Nanobody variants against a type 11 methyltransferase

The starting design was a 120-residue nanobody (VHH), modelled against a largely helical patch of its target, a type 11 methyltransferase. The structures and outcomes here all came from computation, so treat them as plausible predictions that have not been measured.

Target: MNEGYVEGFAQAYDRFWHPYPNKSAKALLKLVRSAAPQARRVLDVGCGTGIVAEHFLQAGFGVTGIDRSPAMLALARARLGDGPALYEADAADFTMDEQFPVVVSTYDIPNHLDDLDRVAAYLGCVYRATAPGGLFAFDIATVEGLRGMNKVQIRDTEEAILLFRGALNEAAGLGFYRISGVVQAADGRYDRFETTMTNIVVPVDRVLSLMADTGWVDSYVASPDDLLTPLPEPPEDLPHLYLVGHKQA

Starting nanobody: QVQLVESGGGLVQAGGSLRLSCAASGFTYGIDLMAWYRQAPGKQRELVAAILKDGKTTYADFVKGRFTISRGNAKNTVYLQMNSLSVEDTAVYYCATVIPLFPFQAEMYWGQGTQVTVSS

Here is the predicted structure of the unmutated complex.
């Protein structure tokens, strides 16, 4: 089994759910440099493998990251080196010993929480970790983005045949995404693989309302391509959006 | 089913060298990370060195250029070449791997550990 197969498999997962982490990181840096030019520390909530955190580190920021997965944190440690502080924590149930002038959160974490009460908890945890005058930027998959789950997608490579089958129940606000198929083992035989993932619908207007209820001010919605320019509400045709909020000084 | 078997530990005099090996088996996908950790008595387990699937390596600050992590040709084996050992390096050394799970998940596996003892 060659490295190209392993990379393709992992990259297909990243591409499907967060296809351009380097592009997102550059957009976040541009936002931070413009909107918080004095900030020199960042908290990355749900830092995953550390791709976004690495961009901030290379730009000279002090970086702190949290993720619930010890395996993801091991990958992030390997990417980032010894300097950044990395903690195992639940994005919707954590406390930091310090506050940060900038908090970023990527990989549509709100859609991966159990319900909107957990989204409110996430916004609250981040709010408490944000310094007065600080800023928070995070992304979501919109209902339009999640409607793409109502189809079958096939990945057919020498190393794997995978079916991605989604069903979105808009009335219940729940999406189910079943991934099944076969993956080639080292001896050339194929092993059956199956798993299920759940996403929640997080309506943009509900997220903005939850941000306001939490205490976030001057909040706005932006395209992933330009985090500095507020969009008219609601954006009707964008599958993926960023939200930006501020904590009063 | 994933198994990690470490070898190469032992007793060595300060200033000496050891080469640790770890062989992974029982996995069906690639390995995103292979790493060495260590734990001295009464201390927390700490990262020593890691190598990502793309070959990028990372070392703890205490390594100070003395250790080198590398992968074998089969890509299921990782080595730690340990030079200029001191008594502070005495610990149980653990091999660890990170193997992807779909989606946005991974699982970490640990070996049984191999003792390295550095005498003055």

Binder L33, L47, A50, L52, V98 and M108 lay along a target helix presenting A71, A74, L75, R77 and A78. In CDR2, K56 formed a salt bridge with target E54, while K56 and T58 hydrogen-bonded to the target backbone at R79 and A78, respectively. Elsewhere, binder Y29 met target V183, and F102 and F104 in CDR3 met target F193 and W17. This design served as the current lead until a step beat it.

1. T28I was predicted to come out level with the current lead if tested. The CDR1 threonine had only grazed target Q184, A185 and D191, whereas isoleucine rested against target F193. The binder shifted, however, and its Y29 and F102 lost their contacts, so gains and losses may have cancelled. The edit was not kept.

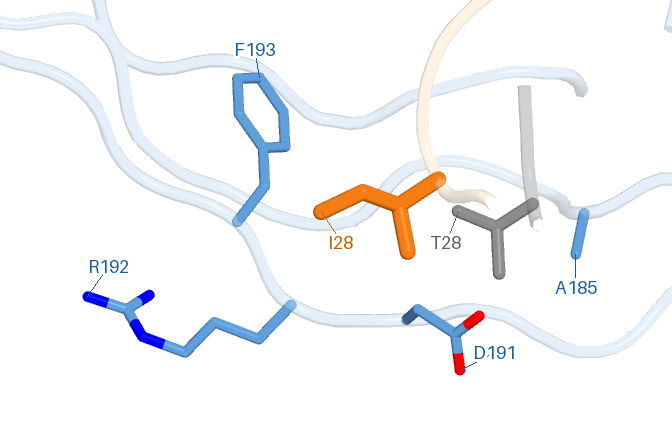
T28I near target A185, D191, R192 and F193, with the old side chain gray, the new one orange and target residues blue. Only one of the repeated predictions is pictured each time, with dashes for its possible hydrogen bonds; only those that persist from model to model count as bonds in the text.

2. The deal with T28V+D32S was that predicted binding stayed about the same. Valine found no stable partner, while serine sat against target L75, which aspartate had only brushed. In the shifted pose, binder F27 reached target V183 and F193, but binder L47 and F102 lost contacts. This looked like another even trade, and neither edit stayed.

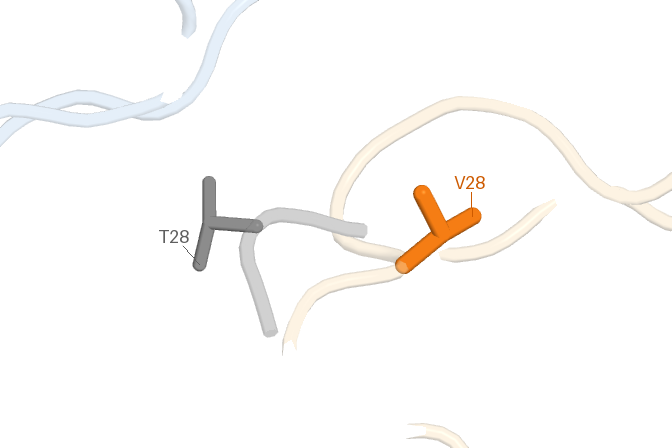
T28V, with the old binder laid onto the new pose and no target residue near enough to draw.

3. With T58Q, the modelled complex seemed more loosely bound. Threonine had both nestled against target A78 and hydrogen-bonded to its backbone. The longer glutamine plausibly could not reproduce that close fit, though the variant's placement was too uncertain to tell. T58 stayed.

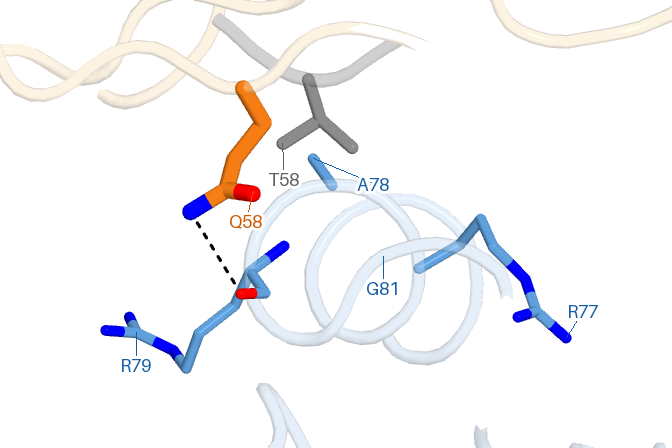
T58Q beside target R77, A78, R79 and G81.

4. Y59F+F104V was expected to fall behind the current lead in a test. Binder Y59 in CDR2 had skimmed target D82, and binder F104 had leaned on target W17. Losing either the hydroxyl or the aromatic ring could have hurt, but with paired edits and no reliable pose, the cause remained open. Both were dropped.

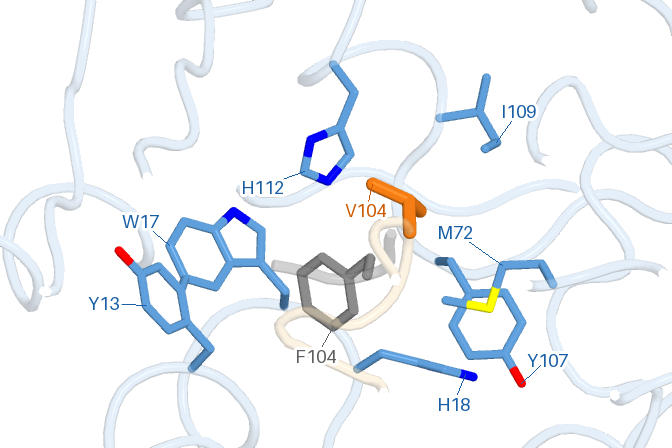
F104V among target Y13, W17, Y107 and H112.

5. For G30F+Q105L, the story was weaker predicted binding. Neither G30 in CDR1 nor Q105 in CDR3 had held a lasting target contact, and the variant could not be placed reliably, so contacts did not explain it. Replacing a flexible glycine with a bulky ring might have strained the loop. The current lead stood.

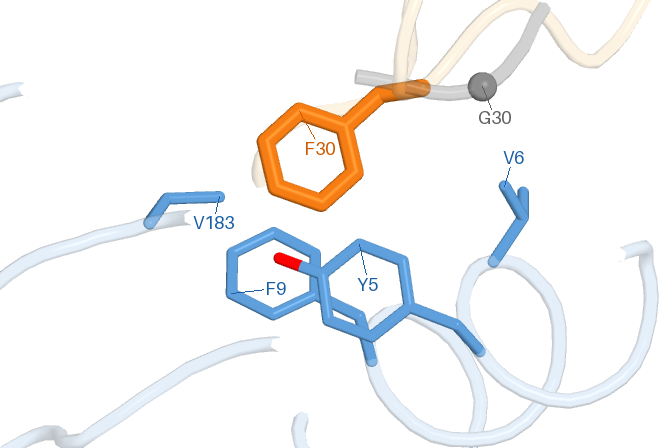
G30F, laid onto the earlier design's pose, near target Y5, V6, F9 and V183.

6. With D54G+Y59A, the computed complex looked looser. These CDR2 residues had made little or no contact with the target, and the variant had no trustworthy pose. Adding a glycine and removing a ring may have weakened the loop's own structure. Neither edit was retained.

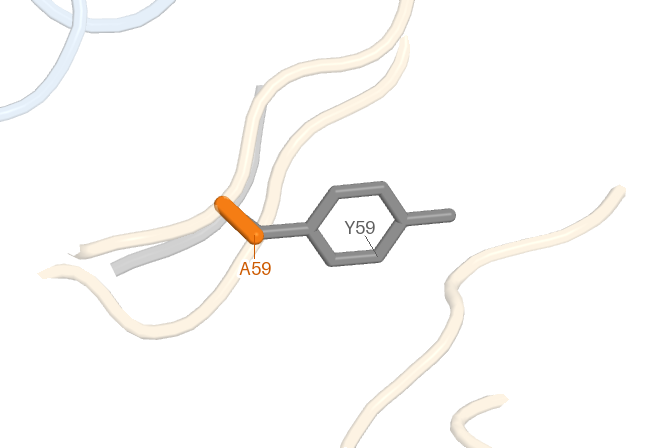
Y59A, with no target residue close enough to show.

7. Put to a test, A106E was expected to trail the current lead. This CDR3 alanine had sat just at the edge of target S69, A71 and M72. A larger, charged side chain probably suited that partly nonpolar spot poorly, although no dependable pose confirmed it. Alanine stayed.

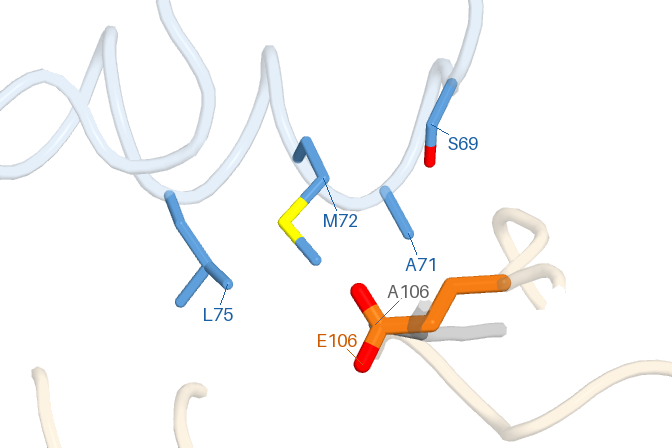
A106E, laid onto the earlier design's pose, beside target S69, A71, M72 and L75.

8. The verdict on D54R+L101E was poorer predicted binding. Neither D54 in CDR2 nor L101 in CDR3 had consistently touched the target, and the variant's position was unclear. The contacts could not say whether the charge reversal or the swap of leucine for an acid mattered more. The pair was discarded.

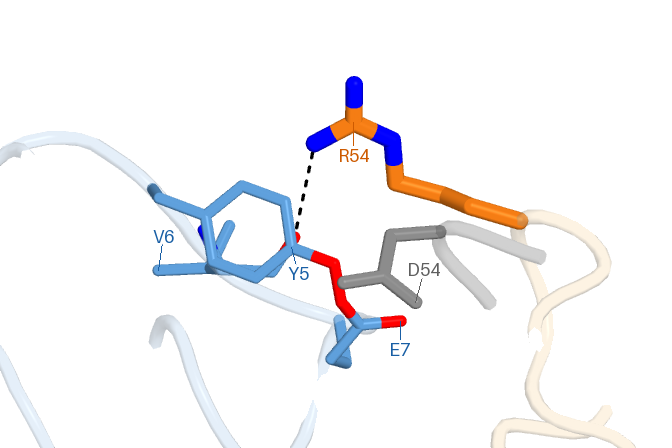
D54R near target Y5, V6 and E7.

9. With P100M, the modelled complex seemed more tightly bound. The CDR3 proline had lacked a regular partner, but methionine settled against target T49, M72 and L75. Its flexible, nonpolar side chain likely covered surface that proline could not reach. The pose also moved, bringing binder P103 onto target Y13 and binder A106 onto target A71 and M72. This variant became the current lead.

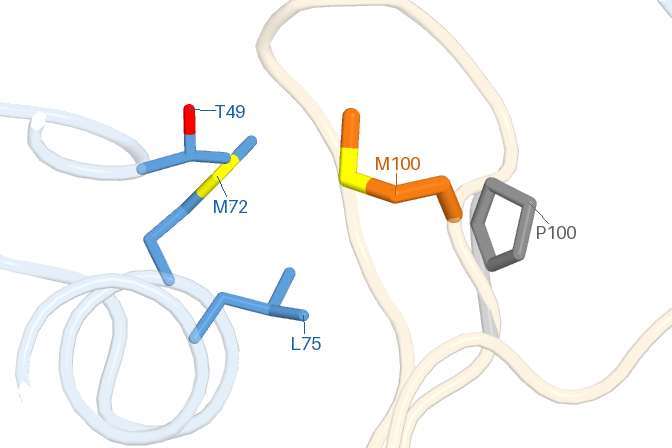
P100M with target T49, M72 and L75.

10. F27K was predicted to come out ahead of the current lead. Phenylalanine at this CDR1 position had made no sustained contact, and lysine only brushed target D191 and R192. A positive charge near the aspartate may have suited the site better than an unused hydrophobic ring, though such light contact was thin evidence. Binder Y29 also picked up target F193, while binder A106 let go of target A71. F27K was carried forward with P100M.

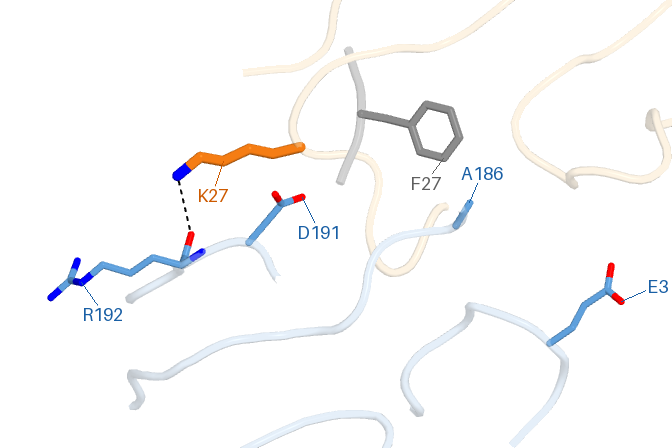
F27K near target E3, A186, D191 and R192.

11. The deal with K53R+F104T was much stronger predicted binding. In the current lead, K53 in CDR2 had no stable contact, whereas arginine lay against target Y5 and hydrogen-bonded to the backbone of target V6. Its flat guanidinium group suits both jobs. Binder F104 by now rested on target Y107, and the smaller threonine kept that contact. CDR1 gained hydrogen bonds too, from G26 and Y29 to the target backbone at A186 and E7, although binder Y29 left target F193 and binder Q105 lost a bond to target T195. Neither edit could be credited alone, and both joined the current lead.

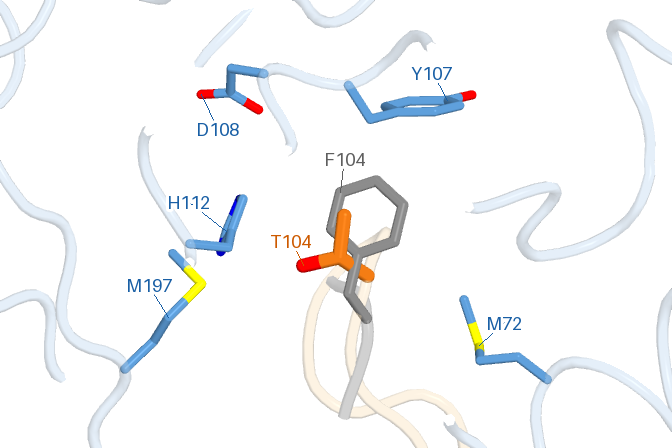
F104T among target M72, Y107, D108, H112 and M197.

12. With Y29L, the computed complex seemed just as tightly bound. The CDR1 tyrosine had bonded to the backbone of target E7 and touched target G8, F9, E159, A160, L162 and V183. Leucine kept target F9 and A160 and added target R155, while binder G26 and K27 lost their hydrogen bonds to the target backbone. The contacts did not explain why this cost so little, unless the remaining nonpolar packing sufficed. Y29 stayed.

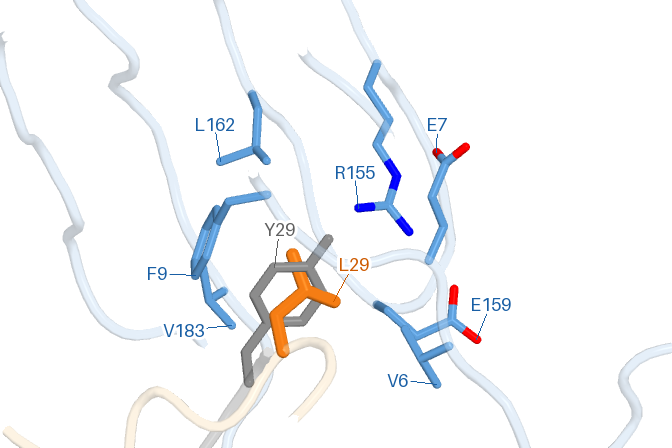
Y29L surrounded by target E7, F9, R155, E159, L162 and V183.

13. If tested, E107D was expected to finish level with the current lead. Both acids only grazed target A71, so shortening this CDR3 side chain probably mattered little. A new hydrogen bond from binder T104 to target H112 brought no clear benefit, and the edit was left out.

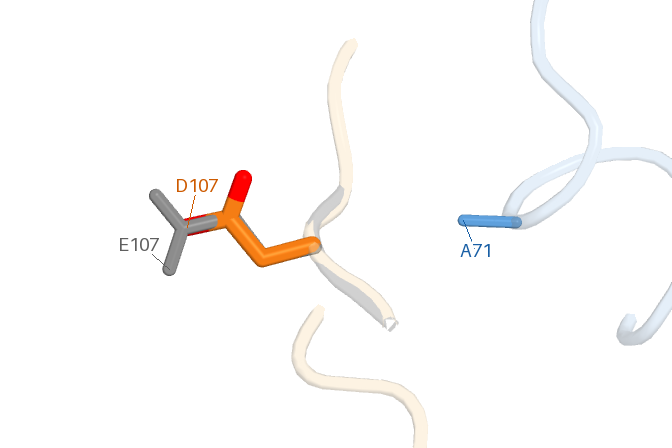
E107D next to target A71.

14. For I99W, the upshot was far weaker predicted binding. The CDR3 isoleucine had pressed against target F9, while tryptophan held no lasting target contact. Binder G26, K27 and Y29 all lost their hydrogen bonds to the target backbone, and new contacts with target L75 and D191 did not compensate. The large ring probably did not fit and disturbed CDR1. I99 stayed.

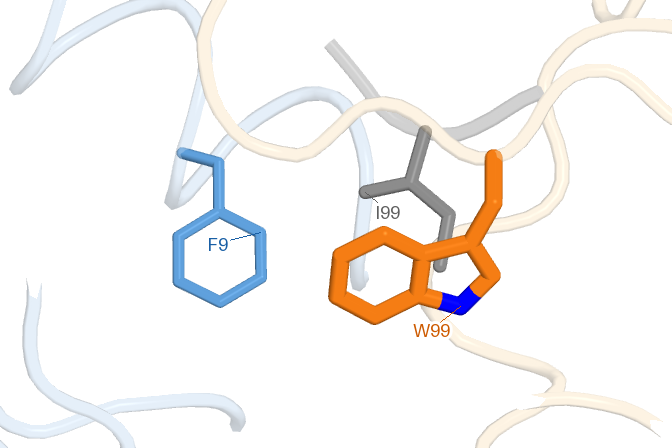
I99W beside target F9.

15. With T28M+R53T, the modelled complex seemed more loosely bound. Methionine in CDR1 engaged target A185 and A186 more fully than threonine had, and its backbone bonded to that of target Q184. In CDR2, T53 still touched target Y5 but lacked arginine's bond to target V6. That loss may have outweighed the gains, though the edits were not tried separately. Neither was kept.

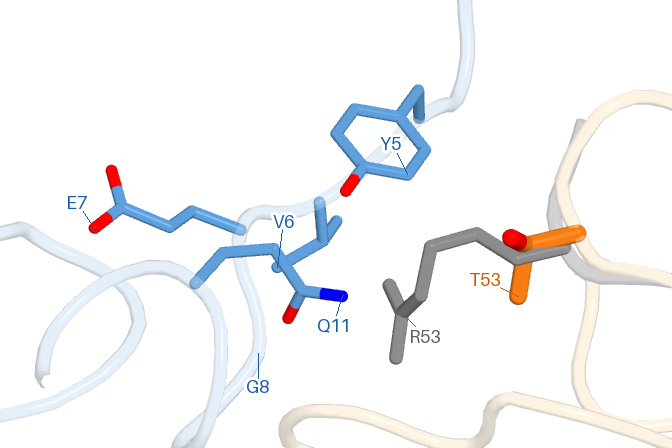
R53T near target Y5, V6, E7, G8 and Q11.

The best design overall came from step 11 and carried F27K+K53R+P100M+F104T. It was predicted to bind far better than the start, with a confidently modelled interface.

Final nanobody: QVQLVESGGGLVQAGGSLRLSCAASGKTYGIDLMAWYRQAPGKQRELVAAILRDGKTTYADFVKGRFTISRGNAKNTVYLQMNSLSVEDTAVYYCATVIMLFPTQAEMYWGQGTQVTVSS

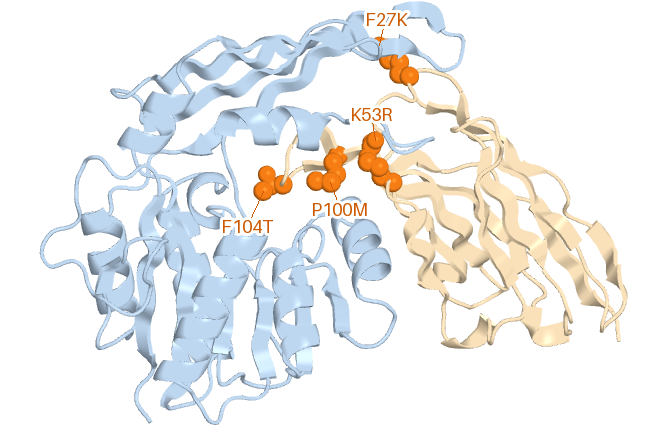
The whole final complex, with the target pale blue, the binder pale orange and side chains that differ from the start as orange spheres.

Against this target, the predictions favored a largely nonpolar CDR3. Binder I99 and L101 covered target F9, binder F102 and P103 met target Y13, and binder V98, A106 and M108 lined the helix around target A71. The clearest packing lesson was a long, flexible hydrophobic side chain at binder position 100, reaching target T49 and L75.

Around that core, they favored polar contacts with the target backbone: binder K27 to target R192, binder K56 to target R79 alongside its salt bridge, and the short binder T58 to target A78. Arginine at binder position 53, bonded to target V6, was favored together with threonine at 104. Binder position 29 accepted tyrosine or leucine, and 28 and 107 tolerated modest changes.

The single edits to avoid were tryptophan at binder position 99 above all, then glutamine at 58 and glutamate at 106. Paired edits involving binder G30, D54 or Y59 also lowered predicted binding, so having little target contact did not guarantee that residues were safe to change.